# Mutating a minibinder against a Pedobacter DinB family protein

The target was a DinB family protein from Pedobacter.

Target sequence: MNTEFYTQLYKRDLIKVTEELKKYPDDQSLWEVLPGTTNSGGHLLQHLIGNLKAFVGNPFGHINYERNRDAEFNERLFTQDELIVEFDQLHEVIADAISSLTDQALNDSYPAEIKLVNEQQTVEYVLIHLLAHLSYHTGQINYHRRYFMTLKGSV

Starting binder sequence: QSILELLLLALAPGYAARAAANADDDGDGEPFELKDDDGDDDGFPPVVFKSEKQFFKFMRMLDKYEEYFDEFI

Predicted starting complex, target first:
């Protein structure tokens, strides 16, 4: 398995979610929680930063990121413009981290604690899981953004 | 199998939106069309929901998929 393949997939999906962030019609819409749902697009974007820094950046990029998961969902840590800067930095962190892995390292046991399953997982499995997680949240963010674009009429 | 399930969950937002728009035969409220970014192929289809309430129901259903990721980290 080629780590360059994972580097390219993460780059593609981070570009997609960054484009969604840029398309929000205003900062307030970013933080609105739709009826009966749990999270706004802004909170999901903060969650993606923390998730990928903690589980890709730390173990493979050695960035020593101190995660506050509760703040990701309960605080407005960044404006829309600040989030764009954070995602630009995240692109580089994730690309550097994944590209540092050898193809053999993908078969190793994942080197950190992660609350996914009760069993030890390979590096490759965790990378696939986190990629699927990124894509899932990107879809949530897309429809959240489209709702507010529809309300504002500014397309 | 677990990898297959993850792949299905990654694709779920677009497929769930199409299924929700197509499966509801009861006309309730005014149609609610999500705006599309003209010429922008983001992989998420334009969808007309039968109402804003149906769109919120879709969003609530989509929100539940996080439980299958075990994303309490």
């Amino acid at each position: 398995m080629n780590t360059e393949f994972y580097t390219q997939l993460y780059k593609r999906d981070l570009i997609k979610v960054t484009e969604e962030l840029k398309k929000y019609p205003d900062d307030q819409s970013l933080w609105e929680v739709l009826p009966g749902t749990t999270n706004s697009g802004g909170h999901l974007l903060q969650h993606l930063i923390g998730n990928l820094k903690a589980f890709v950046g730390n173990p493979f990029g050695h960035i020593n990121y101190e995660r506050n998961r509760d703040a990701e969902f309960n605080e407005r840590l960044f404006t829309q413009d600040e989030l764009i800067v954070e995602f630009d930095q995240l692109h580089e962190v994730i690309a550097d981290a994944i590209s540092s892995l050898t193809d053999q390292a993908l078969n190793d046991s994942y080197p950190a604690e992660i609350k996914l399953v009760n069993e030890q997982q390979t590096v490759e499995y965790v990378l696939i899981h986190l990629l699927a997680h990124l894509s899932y949240h990107t879809g949530q963010i897309n429809y959240h953004r489209r709702y507010f674009m529809t309300l504002k009429g500014s397309v | 199998q677990s990898i297959l399930e993850l792949l299905l969950l990654a694709l779920a937002p677009g497929y769930a939106a199409r299924a929700a728009a197509n499966a509801d035969d009861d006309g309730d409220g005014e149609p609610f069309e999500l705006k599309d970014d003209d010429g922008d192929d983001d992989g998420f289809p334009p969808v007309v929901f039968k109402s804003e309430k149906q769109f919120f129901k879709f969003m609530r259903m989509l929100d539940k998929y996080e439980e299958y990721f075990d994303e309490f980290i």

Every structure and outcome here came from computed predictions of the interface, not from measurements of binding.

## Design 1: G14K and K64E

Scoring G14K with K64E suggested better binding, and this design became the baseline. In the binder's first helix, Gly14 had grazed target Tyr143, whereas Lys14 sat near the like-charged target Lys16. Position 64 made no lasting contact either way. Neither side chain explained the gain, though new backbone hydrogen bonds from binder Ala10 and Pro13 to target Ser135 and Tyr143 may have helped.

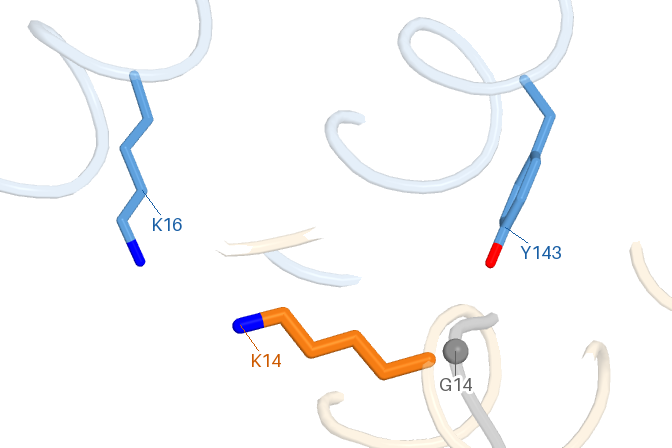
G14K beside target Lys16 and Tyr143, with the old residue gray, the new one orange and target residues blue. Throughout, dashed lines are the polar contacts of just the one model drawn; the description keeps to bonds found in a majority of the models.

## Design 2: D41I, D63I and F72V

The predicted verdict on D41I, D63I and F72V was worsened binding, so the baseline stayed. In the binder's second helix, Asp63 had hydrogen-bonded to the target's Thr38 backbone and Gln140. Isoleucine, with no polar group, kept only the packing against target Thr37. The smaller Val72 hardly reached target Lys115, where Phe72 had rested, and position 41 remained outside the interface.

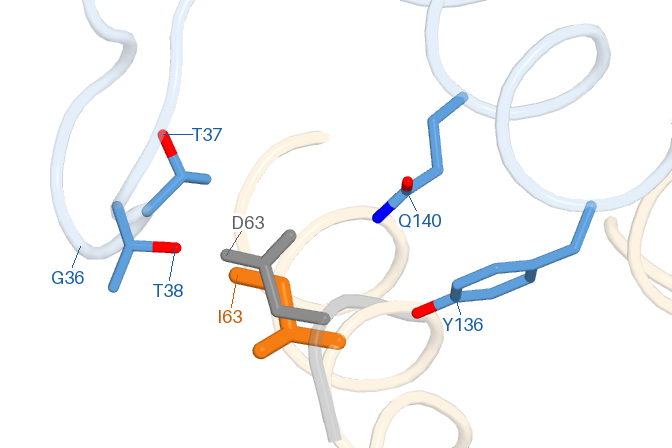
D63I with target Thr37, Thr38 and Gln140.

## Design 3: D36Y, Y68S and I73Q

The computed binding call for D36Y, Y68S and I73Q was a loss, and they were dropped. The binder's terminal Ile73 had nestled against target Phe55, Ile114 and His133. Glutamine kept the backbone hydrogen bonds to target Arg67 and Arg69 but gave up that packing. This was a plausible cause, since binder positions 36 and 68 had made only glancing contacts.

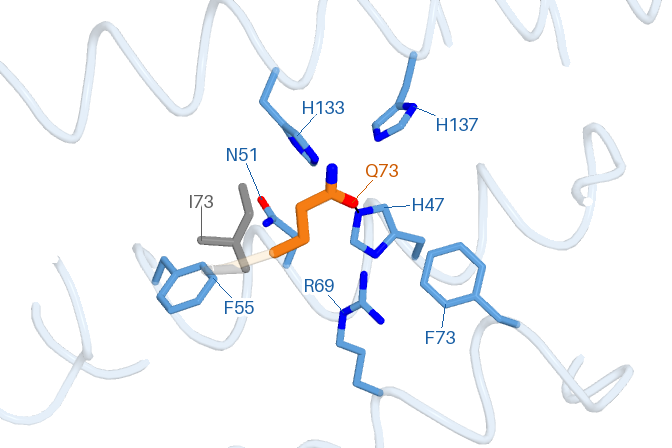
I73Q with target Phe55, Arg69 and His133.

## Design 4: L6S, F32Q and F69L

Scoring L6S, F32Q and F69L suggested far poorer binding, and none was kept. Binder Leu6 had lain against target Tyr125 and His129, Phe32 against target Tyr147 and Thr150, and Phe69 against target His129, Ala132, His133 and Tyr136. The mutant could not be placed reliably, so its contacts were unknown. Trimming three hydrophobic contacts at once may have been too much.

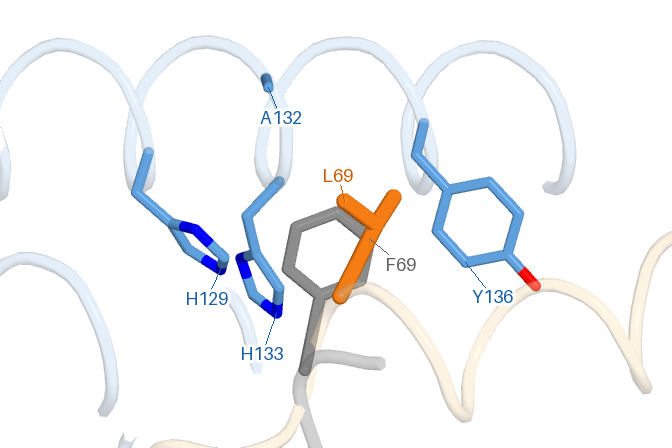
F69L with target His129, Ala132, His133 and Tyr136.

## Design 5: L6I, F32L and D37S

With L6I, F32L and D37S, predicted binding held about steady, leaving the baseline in place. Binder Ile6 met target Tyr136 instead of Tyr125 and His129, Leu32 retained target Tyr147, and Ser37 lost the salt bridges to target Lys23 and Arg145. A new bridge from binder Asp36 to that arginine may have partly compensated.

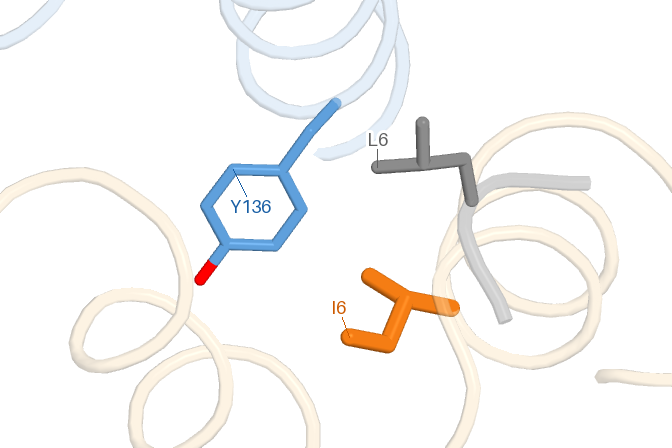
L6I near target Tyr136, with the old binder overlaid on the new pose.

## Design 6: F32L, K35P and Y65L

The call for F32L, K35P and Y65L was a predicted gain, and all three entered the baseline. On the binder's strand, Leu32 held target Tyr147 but released Thr150, while Leu65 in the second helix still lay against target Tyr136. Binder Pro35 only brushed target Arg146 and Thr150. The contacts offered little explanation, although proline restricts the backbone and might have steadied its loop.

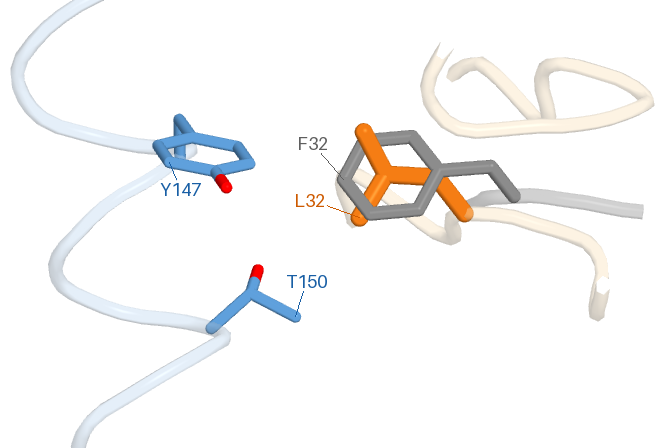
F32L with target Tyr147 and Thr150.

## Design 7: L6I and E67K

Scoring L6I with E67K suggested essentially unchanged binding, so the baseline stood. This time binder Ile6 preserved leucine's contacts with target Tyr125 and His129, a reasonable result for a hydrophobic side chain of equal size. Neither glutamate nor lysine at binder position 67 engaged the target consistently.

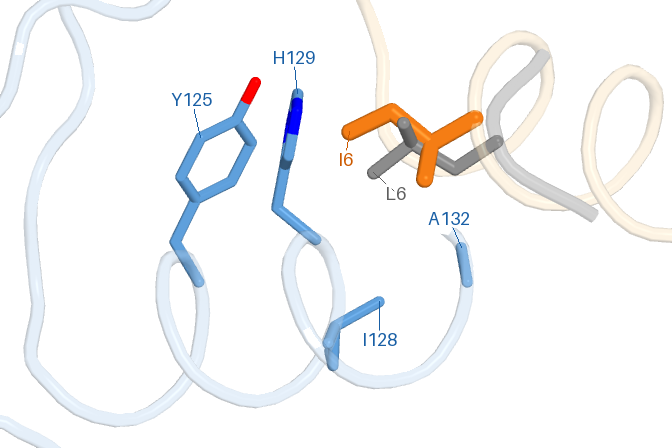
L6I with target Tyr125, Ile128, His129 and Ala132.

## Design 8: D40E, F58I and L62M

The verdict on D40E, F58I and L62M was greatly worsened predicted binding, and they were discarded. In the binder's second helix, Phe58 had pressed against target Tyr143, which the shorter isoleucine no longer held. Met62 kept its contacts with target Tyr136 and Gln140 and reached Tyr143, but was perhaps a poor substitute for an aromatic ring there. Binder position 40 stayed clear of the target.

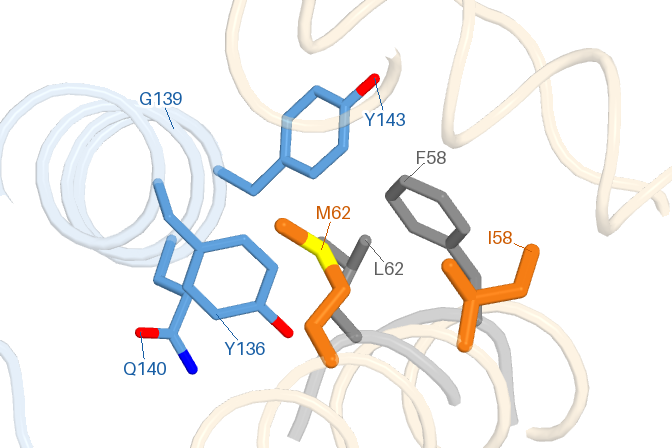
L62M and F58I with target Tyr136, Gln140 and Tyr143.

## Design 9: L32I, F44I and D63P

For L32I, F44I and D63P, the computed call was a large loss, and the baseline remained. Binder Ile32 scarcely met target Tyr147, and Ile44 lost the loop's packing against target Gly139, Asn142 and Tyr143. Pro63 gave up hydrogen bonds to target Thr38, Tyr136 and Gln140, and proline also tends to disrupt helices. With all three sites weakened, none could be singled out.

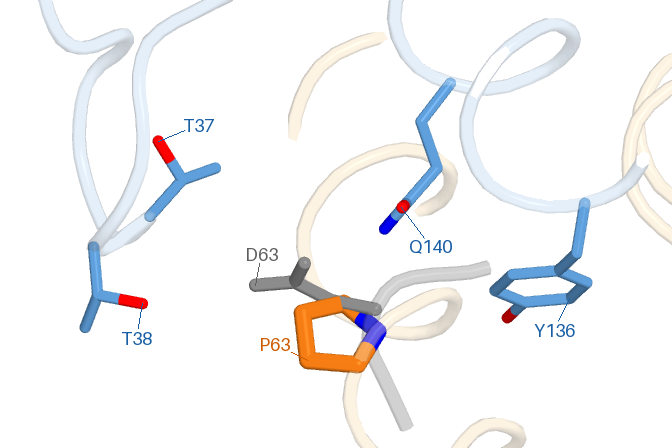
D63P with target Thr37, Thr38, Tyr136 and Gln140.

## Design 10: Q1Y, L6S and E71D

Scoring Q1Y, L6S and E71D suggested poorer binding, and they were set aside. Binder Tyr1 lost glutamine's contacts with target Val117 and Tyr125, and the small, polar Ser6 lost target Tyr125 and His129. Binder Ile3, Ala10 and Pro13 also shed packing, as though the first helix had loosened. At the far end, Asp71 lacked glutamate's backbone hydrogen bond to target Arg69.

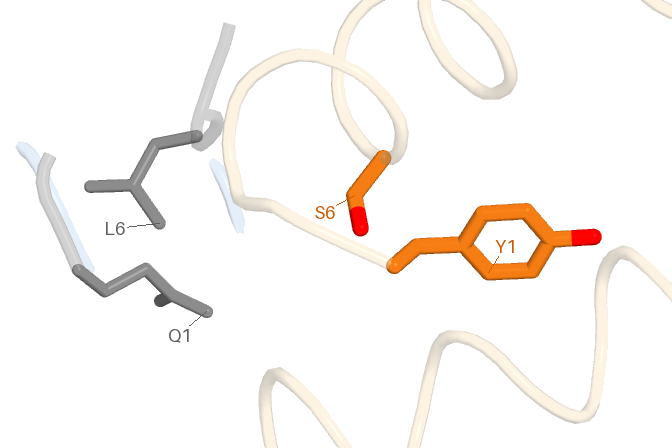
L6S and Q1Y, with the old binder overlaid on the new pose.

## Design 11: L6I, D37S and E67K

With L6I, D37S and E67K, predicted binding worsened, so the baseline was retained. Binder Ser37 traded salt bridges with target Lys23 and Arg145 for a hydrogen bond to the arginine. Ile6 shifted to target Tyr136, and Lys67 stayed unengaged. Only D37S separated this from design 7, so serine appeared costly in this background.

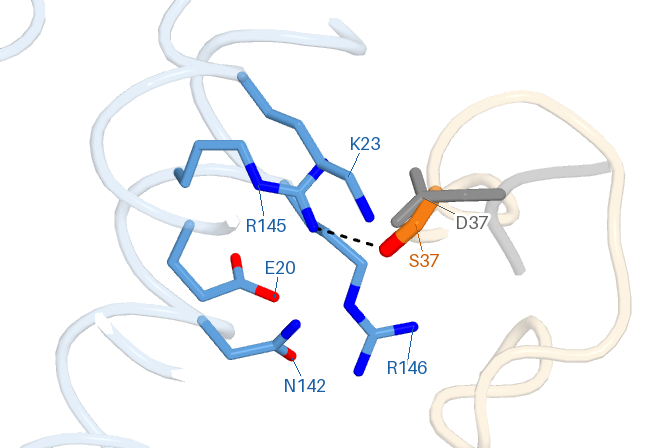
D37S with target Glu20, Lys23 and Arg145.

## Design 12: Q1M, E33Y and E66G

The modelled binding call for Q1M, E33Y and E66G was a gain, making this the baseline. Binder Met1 left target Val117 but added a backbone hydrogen bond to Asn118, while Tyr33 kept one to target Thr150. Gly66 lost glutamate's packing against target Tyr136 and its hydrogen bond to His137. Binder Asp70 took up that histidine, so removing a side chain may have let the second helix settle differently.

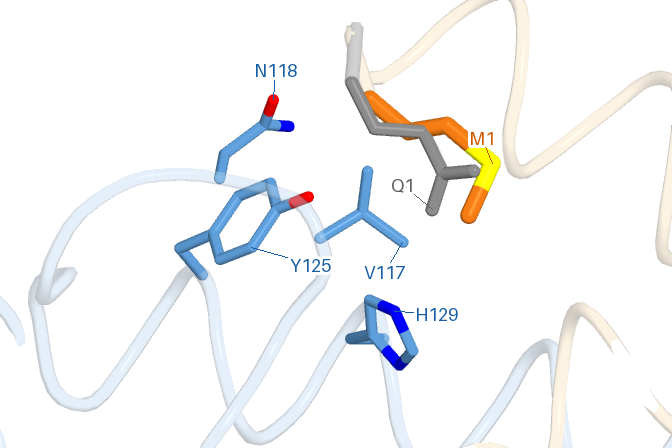
Q1M with target Val117, Asn118 and Tyr125.

## Design 13: D24E and D37S

Scoring D24E with D37S suggested roughly unchanged binding, and neither was adopted. Binder position 24 lay outside the interface. Ser37 again replaced the salt bridges with a hydrogen bond to target Arg145. The bridges seemed dispensable here, unlike in design 11, perhaps because pairing charges also costs them favorable contact with water, leaving a narrow balance.

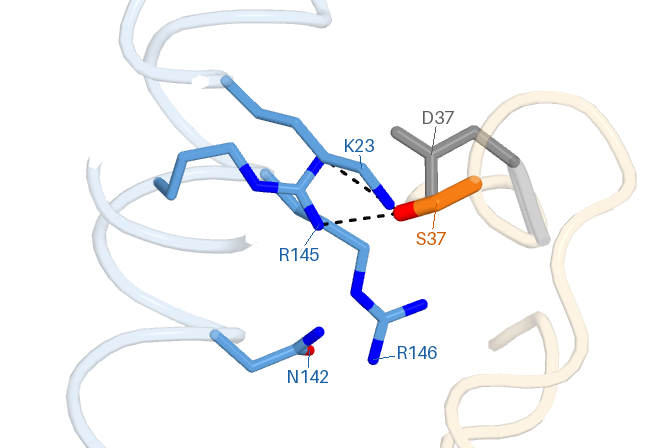
D37S with target Lys23, Asn142, Arg145 and Arg146.

## Design 14: A10L, G66E and I73Q

The predicted verdict on A10L, G66E and I73Q was much worse binding, and all were dropped. Binder Leu10 packed against target Ala132 and Ser135 without alanine's backbone hydrogen bond. Glu66 regained packing with target Tyr136, but binder Leu62, Asp63 and Asp70 each lost a hydrogen bond. As in design 3, Gln73 surrendered target Phe55, Ile114 and His133, again hinting that this patch preferred a hydrophobic partner.

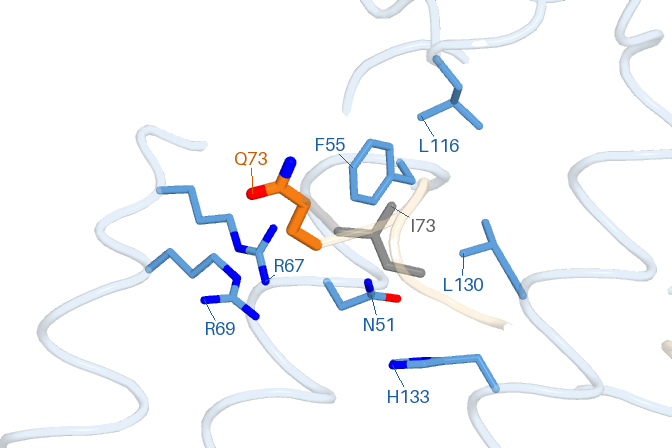
I73Q with target Phe55, Arg67, Arg69 and His133.

## Design 15: A20I, D37S and E67K

The call for A20I, D37S and E67K was a predicted gain, and they joined the baseline. Binder Lys67 kept glutamate's hydrogen bond to target Thr38 and added packing, while Ser37 made its usual trade at target Arg145. Ile20 had no stable contact, although further along its helix Ala12 and Pro13 newly packed against target Tyr136 and Tyr143. The added packing may have helped, but no mutation was isolated.

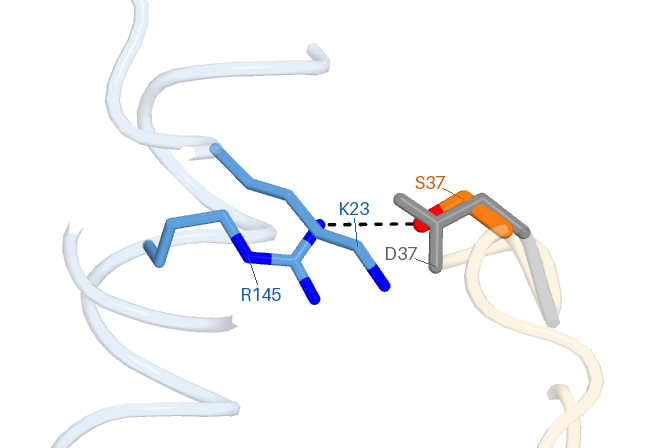
D37S with target Lys23 and Arg145.

## Design 16: P35K and L65Y

Scoring P35K with L65Y suggested far poorer binding, so these reversions were rejected. Binder Lys35 lost proline's backbone hydrogen bond to target Arg146, and the bulkier Tyr65 only skimmed target Tyr136, where leucine had fitted closely. Together with design 6, this implied that Pro35, Leu65 or both mattered.

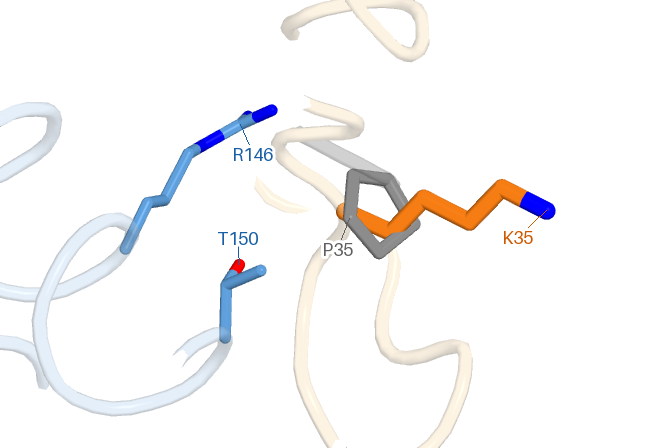
P35K with target Arg146 and Thr150.

## The best design and what the predictions favored

Design 15 was the best overall, with a confidently modelled interface and far better predicted binding than the start. It carried Q1M, G14K, A20I, F32L, E33Y, K35P, D37S, K64E, Y65L, E66G and E67K.

Final binder sequence: MSILELLLLALAPKYAARAIANADDDGDGEPLYLPDSDGDDDGFPPVVFKSEKQFFKFMRMLDELGKYFDEFI

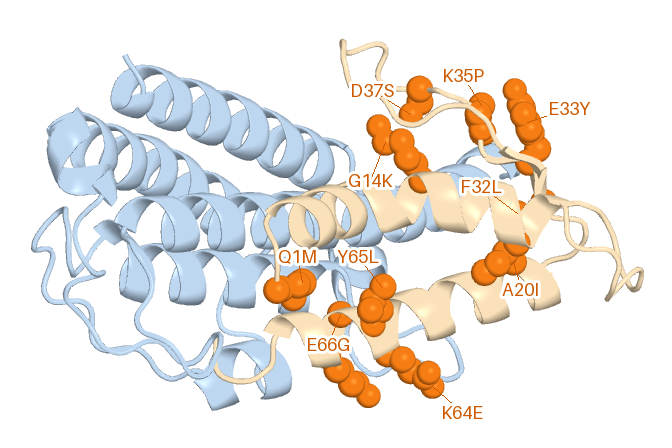
The final complex, with the target pale blue, the binder pale orange and side chains that differ from the start as orange spheres.

Because mutations came in groups, preferences at single positions remained inferences. The predictions favored hydrophobic cover along the target from Tyr125 to Tyr147: leucine at binder positions 6, 32 and 65, and phenylalanine at 44, 58 and 69. Binder Ile73 extended that cover to target Phe55 and Ile114.

They also favored hydrogen-bonding side chains on the second helix, with Asp63 and Lys67 at target Thr38 and Asp70 among target His47, His133 and His137. Proline at binder position 35 and glycine at 66 both arrived with gains, and designs reverting them fared far worse. Position 37 accepted aspartate or serine, depending on context.

The changes to avoid, by these predictions, were polar residues at binder positions 6 and 73, smaller aliphatic replacements for Phe44, Phe58 and Phe69, and side chains unable to hydrogen-bond at position 63.